# Mutating a minibinder against the transcriptional regulator SlyA

The binder covers a mostly helical surface of SlyA, a transcriptional regulator from Planctomycetia. On one side, a target helix ends in a loop with exposed backbone. On the other, a long helix displays nonpolar patches among lysines and arginines. The 67-residue minibinder lays its second helix across this surface, with its first helix alongside.

Target sequence, possibly a single domain of the protein: MLQYDFENSLGYWLTTTHQSYMRLFNERLAPHGITFRQAQLLGWLAIDGPMSQTELAARMLVEPPSLVGILDRAEQAKLIERRPCPNDRRVKQIHALPSAKKTWKQIAEVGREIRKQAMEGLTENEIRTLQRLLVKVRENVSPQTADTR

Starting binder: SLTPEEEQKAIEDELEKAVEELKANGAPPEVIREAERNQALFQYYGVETEFGQEKARELMELYEKYQ

Backbone model:
Amino acid sequence: MLQYDFENSLGYWLTTTHQSYMRLFNERLAPHGITFRQAQLLGWLAIDGPMSQTELAARMLVEPPSLVGILDRAEQAKLIERRPCPNDRRVKQIHALPSAKKTWKQIAEVGREIRKQAMEGLTENEIRTLQRLLVKVRENVSPQTADTR
Amino acid sequence: SLTPEEEQKAIEDELEKAVEELKANGAPPEVIREAERNQALFQYYGVETEFGQEKARELMELYEKYQ
């Protein structure tokens, strides 16, 4: 009977690397009362401005039901608010509140520190190469970039 | 000379002032949105990266154009 060797698969390394990165972010953000998922949501709002819950879920690469609890907690923390569209009350726009801008500054600082730690021992060329390879892999497995030719 | 942390803070302060002045000077909403995007991106990537430096420069170019 053959044992499956997870360490010989790209998926193992992608999954465990992501889990380690997210765990470190959560640890470094915990003193600020912020989770990694809240940091992602605030980052997208800071960069792209207000957007619907569906648009935000797409950017965060999560299913919309997974985002509900994250938004609820962020609203309770007065970092965001939901505003119904006047012409379609089923559509909500997510808006960052003024306190979220200061919170984003803290998140961004933690993010810079973590990226510096993650890149220790890598050259600039290795970092650029890794990014190019990850982009290509993500394109290959994304539903919208599936090969049509 | 400034440490990277001191330089980061100095540029962040300069960019924040530029965004506020764009708003006060009545720049078009799309220009303000673009400046805010560049500000957020600089905060995230930082002065130690070429991309972060590019975003800071782009914001200041908008500010100079619309003052």

Every structure and binding effect described here is a computational prediction, not a measurement. Mutations are always in the binder, and each variant is built on and compared with the best design so far.

## Tyr45→Trp

Tyr45, in the binder's second helix, only grazes the target's Arg112 and Arg115. With tryptophan there, predicted affinity is essentially unchanged. The larger ring rests against Arg115 to no apparent benefit, and tyrosine stays.

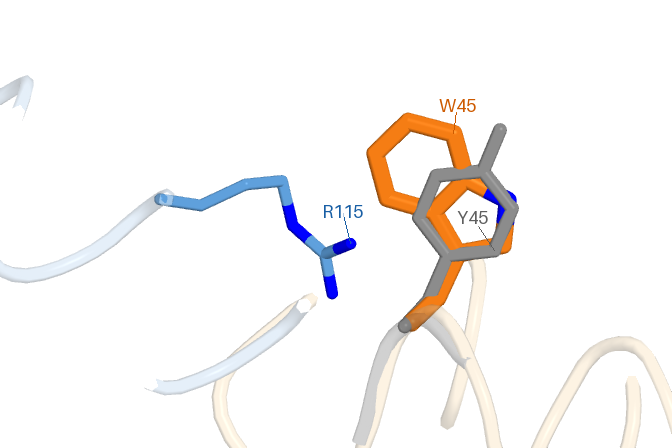
Tyr45→Trp beside the target's Arg115, with the old side chain gray, the new one orange and target residues blue. In every panel, a dashed line is a polar contact in that particular model; the text follows the consensus of the predictions, so the two can differ.

## Arg33→Tyr and Arg37→Tyr

Both second-helix arginines hydrogen-bond to the target's backbone, Arg33 at Ala46 and Ile47, and Arg37 at Ile47. Arg37 also forms a salt bridge with the target's Asp48. The variant scores far below the starting design and cannot be placed reliably on the target. Arginine suits the exposed carbonyls at a helix end, and tyrosine probably cannot replace its charge and multiple hydrogen-bond donors.

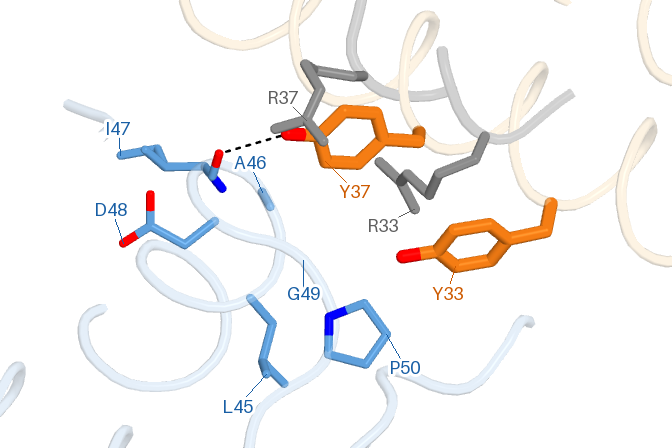
Arg33→Tyr and Arg37→Tyr near the target's Ala46, Ile47 and Asp48.

## Glu12→Met, Lys23→Ala, Arg33→Gly and Ala40→Leu

In the first helix, Glu12 pairs with the target's Lys105 and Arg112, and Lys23 lies near its Lys101. In the second, Arg33 binds the target's backbone, while Ala40 nestles against its Ala46, Ile47 and Trp104. Predicted binding is much weaker.

Met12, Ala23 and Gly33 make no lasting contacts. Leu40 no longer touches Ile47, and the binder's Arg37 loses its hold on the target's Ile47 and Asp48. Lost polar anchors and crowding by leucine could both contribute.

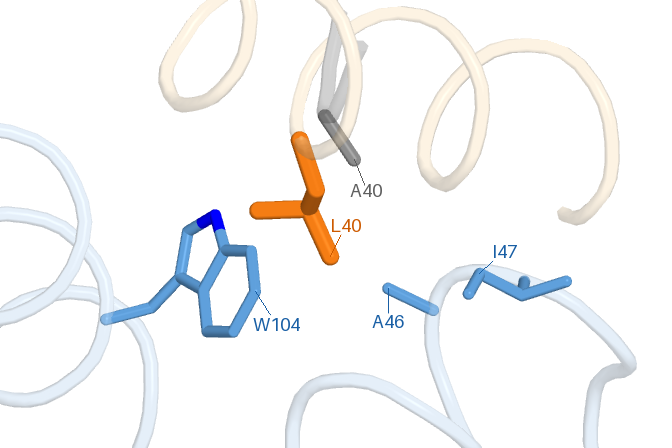
Ala40→Leu among the target's Ala46, Ile47 and Trp104.

## Glu12→Arg and Glu36→Asp

Glu12 makes salt bridges to the target's Lys105 and Arg112, whereas second-helix Glu36 just brushes its Ala46. This pair underperforms in silico. Arg12 puts a positive charge near Lys105, and Asp36 remains peripheral. Repulsion is a plausible cause, even though the binder's Glu16 and Glu48 take over the salt bridges.

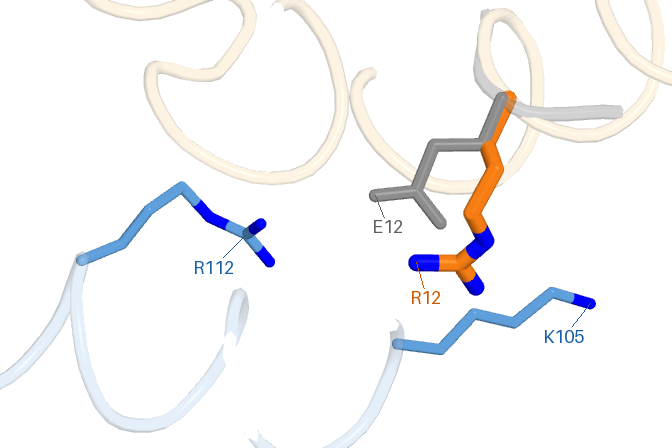
Glu12→Arg near the target's Lys105 and Arg112.

## Ala40→Tyr and Tyr44→Asp

Ala40 sits against the target's Ala46, Ile47 and Trp104. One turn along, Tyr44 lies on the target's Trp104, Ala108 and Arg115, and hydrogen-bonds to that arginine. The mutations are predicted to destabilize the complex severely, and no trustworthy binding arrangement emerges. Tyrosine may be too bulky at 40, while aspartate at 44 would bring charge to a largely nonpolar patch.

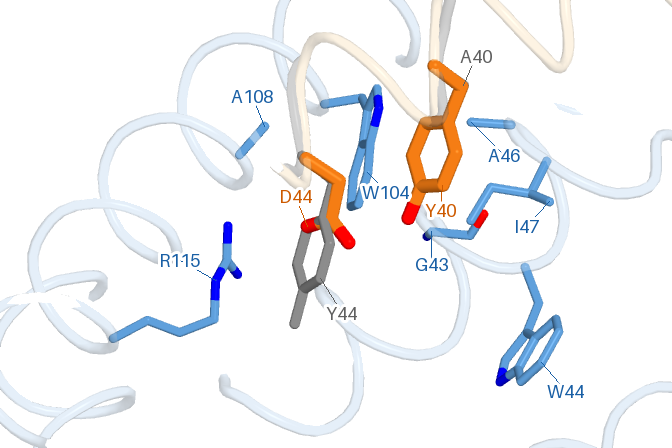
Ala40→Tyr and Tyr44→Asp, overlaid on the earlier design's pose, near the target's Ala46, Ile47, Trp104, Ala108 and Arg115.

## Lys23→Trp

Lys23 sits close to the like-charged Lys101 of the target. The variant scores about level with the starting design. Trp23 finds no stable partner, which suggests that the repulsion it removes costs little. Lysine stays.

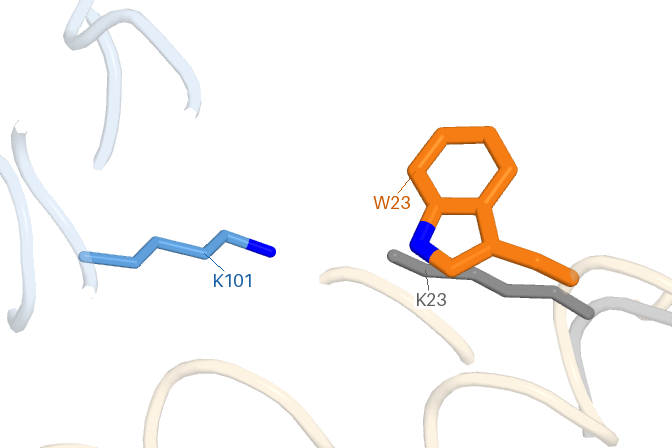
Lys23→Trp and the target's Lys101.

## Tyr44→Trp

Tyr44 covers the target's Trp104, Ala108 and Arg115. Tryptophan outperforms it in silico, making this the best design so far.

Trp44 keeps those contacts and a backbone hydrogen bond to Arg115, and it also reaches the target's Phe25, Ile107 and Gly111. Small residues such as Ala108 and Gly111 leave room for a broad ring on the face of a helix. Filling that hollow probably outweighs the loss of tyrosine's side-chain hydrogen bond.

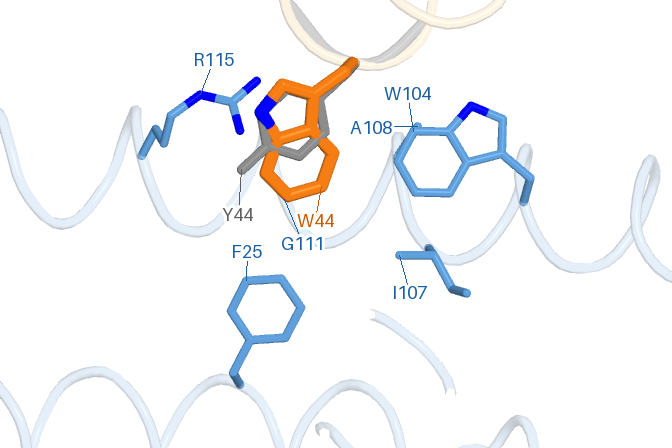
Tyr44→Trp among the target's Phe25, Trp104, Ile107, Ala108, Gly111 and Arg115.

## Leu41→Glu and Trp44→Tyr

Second-helix Leu41 leans on the target's Ile47, and Trp44 occupies the hollow. Predicted affinity drops sharply. Tyr44 falls short of the target's Phe25, Ile107 and Gly111, giving up the earlier gain. Glu41 still touches Ile47, but a carboxylate against this nonpolar side chain likely adds to the penalty.

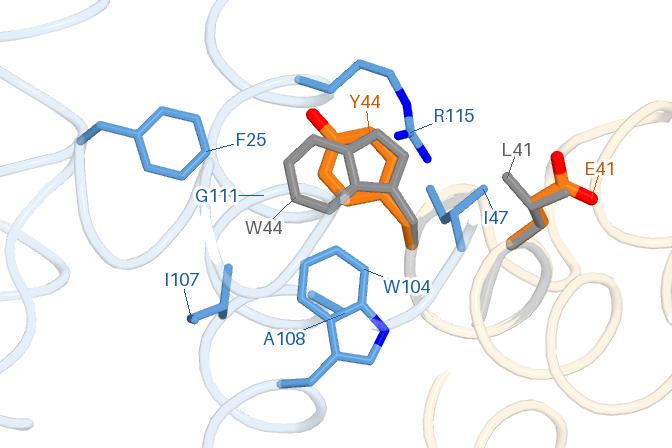
Leu41→Glu and Trp44→Tyr with the target's Phe25, Ile47, Trp104 and Ile107.

## Glu20→Lys, Glu36→Val, Ala40→Lys and Gln43→His

First-helix Glu20 pairs with the target's Lys101, Glu36 skims its Ala46, and Ala40 contacts Ala46 and Trp104. Gln43, in the second helix, hydrogen-bonds to the target's Trp104 and, through the backbone, Arg112. The variant underperforms badly in silico, and its position on the target is uncertain. Adding lysines opposite a basic surface, one in a tight space, may be responsible, but no mutation is isolated.

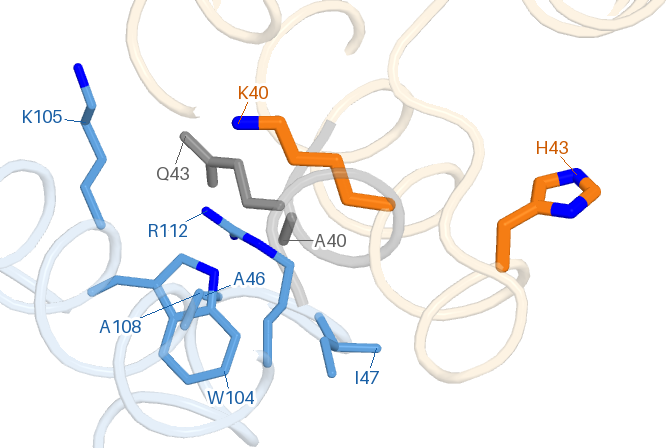
Ala40→Lys and Gln43→His, overlaid on the earlier design's pose, near the target's Ala46, Ile47, Trp104 and Arg112.

## Arg33→Asp and Leu41→Phe

Arg33 binds the backbone of the target's Ala46 and Ile47 and lies against its Gly49, while Leu41 touches Ile47. Predicted binding is weaker. Phe41 keeps that contact, but Asp33 disengages, and the binder's Arg37 loses its salt bridge to the target's Asp48. Aspartate cannot donate hydrogen bonds to carbonyls, which makes it the likelier cause.

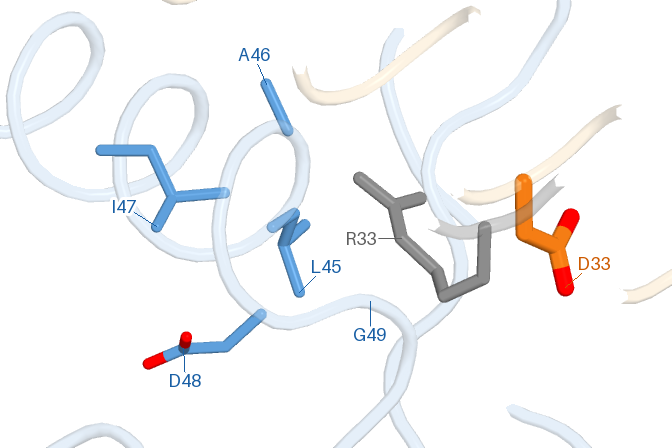
Arg33→Asp beside the target's Ala46, Ile47, Asp48 and Gly49.

## Glu14→Arg

Glu14, in the first helix, has no regular contact with the target. Reversing its charge leaves predicted affinity about the same, so glutamate stays. Arg14 is equally detached. The salt bridge from the binder's Glu20 to the target's Lys101 disappears, apparently at little cost.

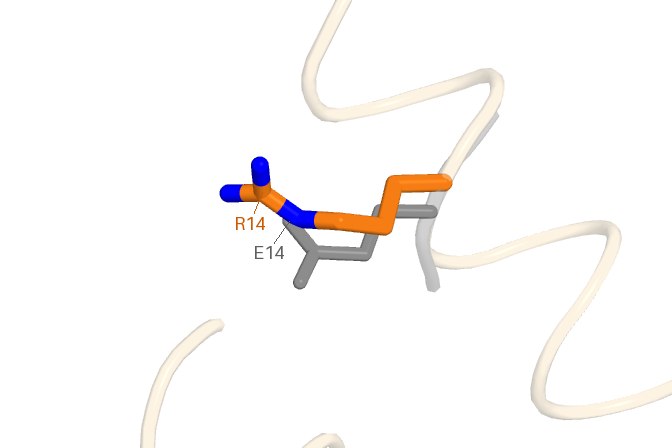
Glu14→Arg, with no target residue close enough to draw.

## Trp44→Val

Trp44 spans the target's hollow from Phe25 to Arg115. With valine, the variant scores below the best design so far. Val44 keeps the backbone hydrogen bond to Arg115, but its side chain meets only Trp104. Being nonpolar is evidently not enough here, and size seems to matter too.

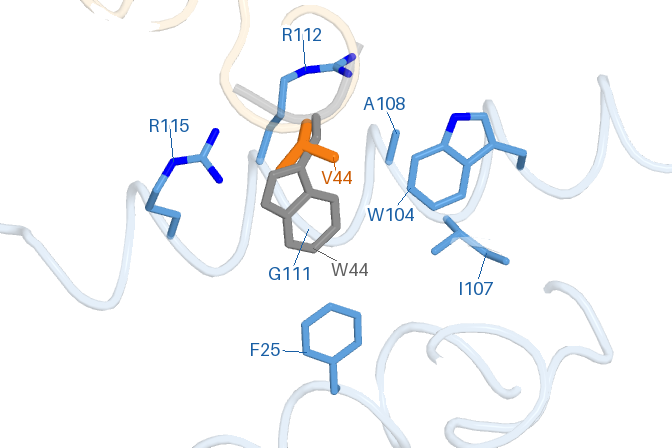
Trp44→Val facing the target's Phe25, Trp104, Ile107, Ala108, Gly111 and Arg115.

## Glu30→Asp, Asn38→Ala, Gln39→Glu and Gln43→Asn

All these positions lie in the second helix. Glu30 and Asn38 make no persistent target contacts, Gln39 grazes the target's Lys101, and Gln43 hydrogen-bonds to its Trp104 and Arg112. The set is predicted to stabilize the complex and is carried forward.

Glu39 forms a salt bridge with Lys101, and the binder's Glu16 gains one with the target's Lys105. Asn43 keeps only the backbone bond to Arg112, while Asp30 and Ala38 stay clear of the target. Better charge matching is a reasonable explanation, though no single mutation can claim the credit.

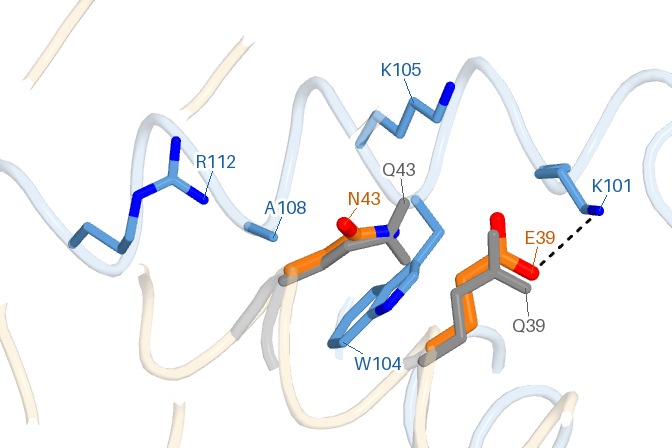
Gln39→Glu and Gln43→Asn near the target's Lys101, Trp104, Lys105 and Arg112.

## Ala40→Gly

Ala40 now rests against the target's Ala46 and Ile47, with a backbone hydrogen bond to its Trp104. Removing the methyl group makes predicted affinity far lower. Gly40 retains the hydrogen bond but none of the packing, and the binder's Trp44 loses touch with the target's Ile107. Glycine probably leaves a cavity and may also loosen the helix.

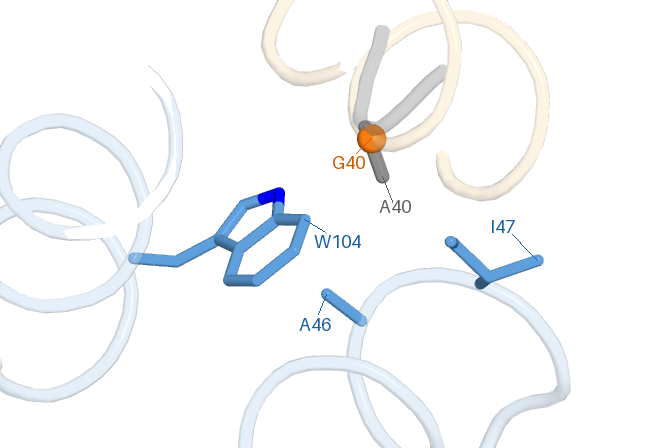
Ala40→Gly beside the target's Ala46, Ile47 and Trp104.

## Glu12→Asp and Leu59→Ala

Glu12 now pairs with the target's Arg112, while Leu59, in the third helix, makes no steady contact with the target. Predicted binding is stronger, and both mutations are kept.

Asp12 gives up the salt bridge and merely brushes the target's Lys105, and Ala59 remains off the interface. Elsewhere, the binder's Asn43 gains packing and a hydrogen bond with the target's Trp104. A small shift in fit may be involved, but the mutated residues' own contacts do not explain the gain.

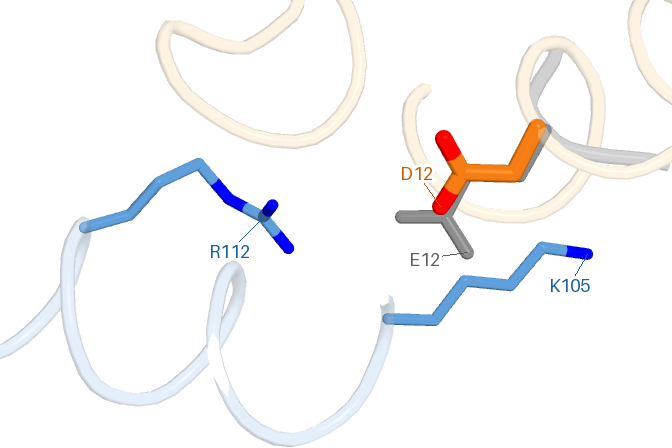
Glu12→Asp near the target's Lys105 and Arg112.

## Asn43→Gln and Trp44→Tyr

Asn43 packs against and hydrogen-bonds to the target's Trp104, next to Trp44 in the hollow. Restoring both starting residues is predicted to destabilize the complex greatly. Gln43 keeps the hydrogen bonds but not the packing, and Tyr44 misses the target's Phe25, Ile107, Ala108 and Gly111. The smaller ring likely accounts for part of the loss, and glutamine may add to it.

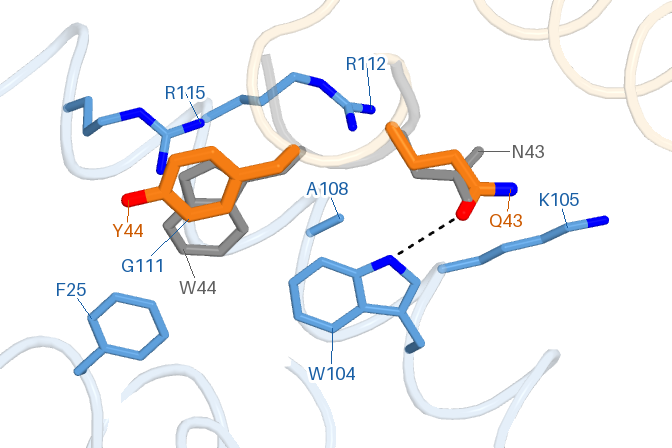
Asn43→Gln and Trp44→Tyr with the target's Phe25, Trp104, Ala108, Gly111 and Arg115.

## Arg37→Lys, Glu39→Tyr, Ala40→Gly and Leu41→Val

Arg37 engages the target's Ile47 and Asp48, and Glu39 pairs with its Lys101. Ala40 and Leu41 both contact Ile47. The variant scores far below the best design so far, with no dependable placement on the target. Gly40 alone already carries a large predicted penalty, so little can be inferred about the other mutations.

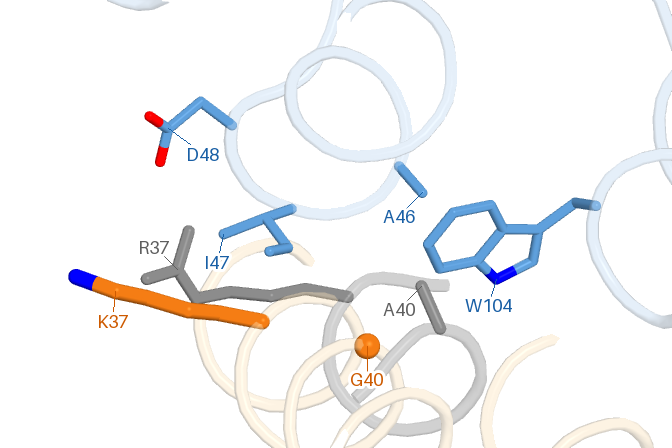
Arg37→Lys and Ala40→Gly near the target's Ala46, Ile47, Asp48 and Trp104.

## Glu16→Ile

Glu16, in the first helix, forms a salt bridge with the target's Lys105. Predicted affinity is lower with isoleucine. Ile16 hardly reaches the target's Lys101 and Lys105, and the binder's Asn43 loses its hydrogen bond to the target's Trp104. An acid seems to suit this lysine-rich edge better than a hydrocarbon does.

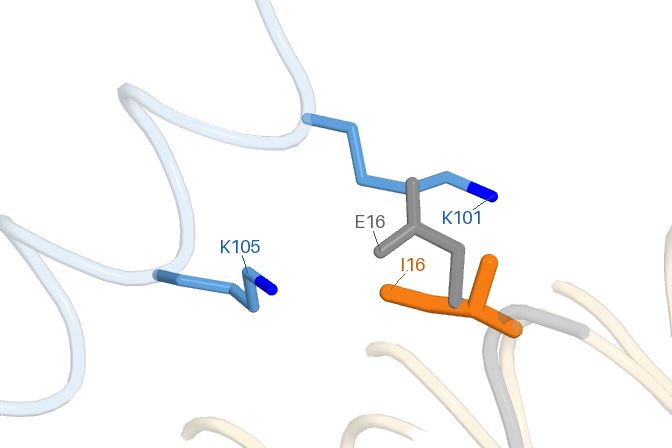
Glu16→Ile near the target's Lys101 and Lys105.

## The final design

The best design overall is the Glu12→Asp and Leu59→Ala variant, which also carries Glu30→Asp, Asn38→Ala, Gln39→Glu, Gln43→Asn and Tyr44→Trp. Its predicted binding is far stronger than the starting design's, and its interface is modelled with confidence.

Final binder: SLTPEEEQKAIDDELEKAVEELKANGAPPDVIREAERAEALFNWYGVETEFGQEKAREAMELYEKYQ

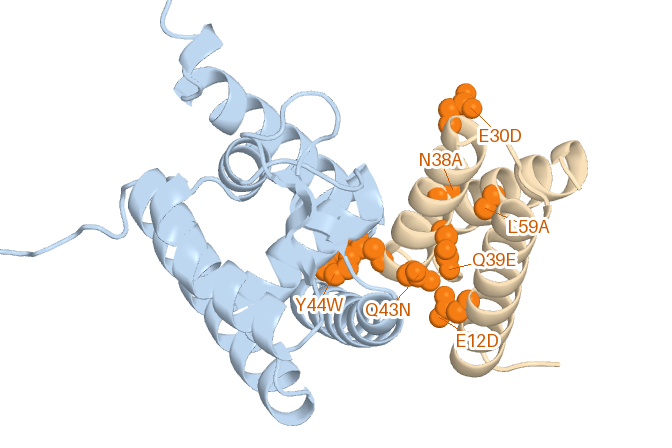
The final complex, with the target pale blue, the binder pale orange and side chains that differ from the start as orange spheres.

## What SlyA wants from a binder

The predictions favor an interface carried by the binder's second helix. The clearest preferences are tryptophan at 44, filling the hollow around the target's Ala108 and Gly111, and alanine at 40, fitting against its Ala46 and Ile47. Smaller residues fare worse at both positions. Larger ones at 40 appear only in poorly scoring combinations.

Around this core, the predictions favor keeping Arg33 and Arg37 for the target's exposed backbone and Asp48, Leu41 against its Ile47, and a small polar Asn43 beside its Trp104. Acids at 16 and 39 complement the target's Lys105 and Lys101. Of these, only position 16 is tested alone, so the rest are less certain.

The changes to avoid are shrinking the core side chains, putting charge on nonpolar patches, removing the anchoring arginines and aiming positive residues at the target's basic helix. The mutations tried singly at binder positions 14, 23 and 45 make little predicted difference.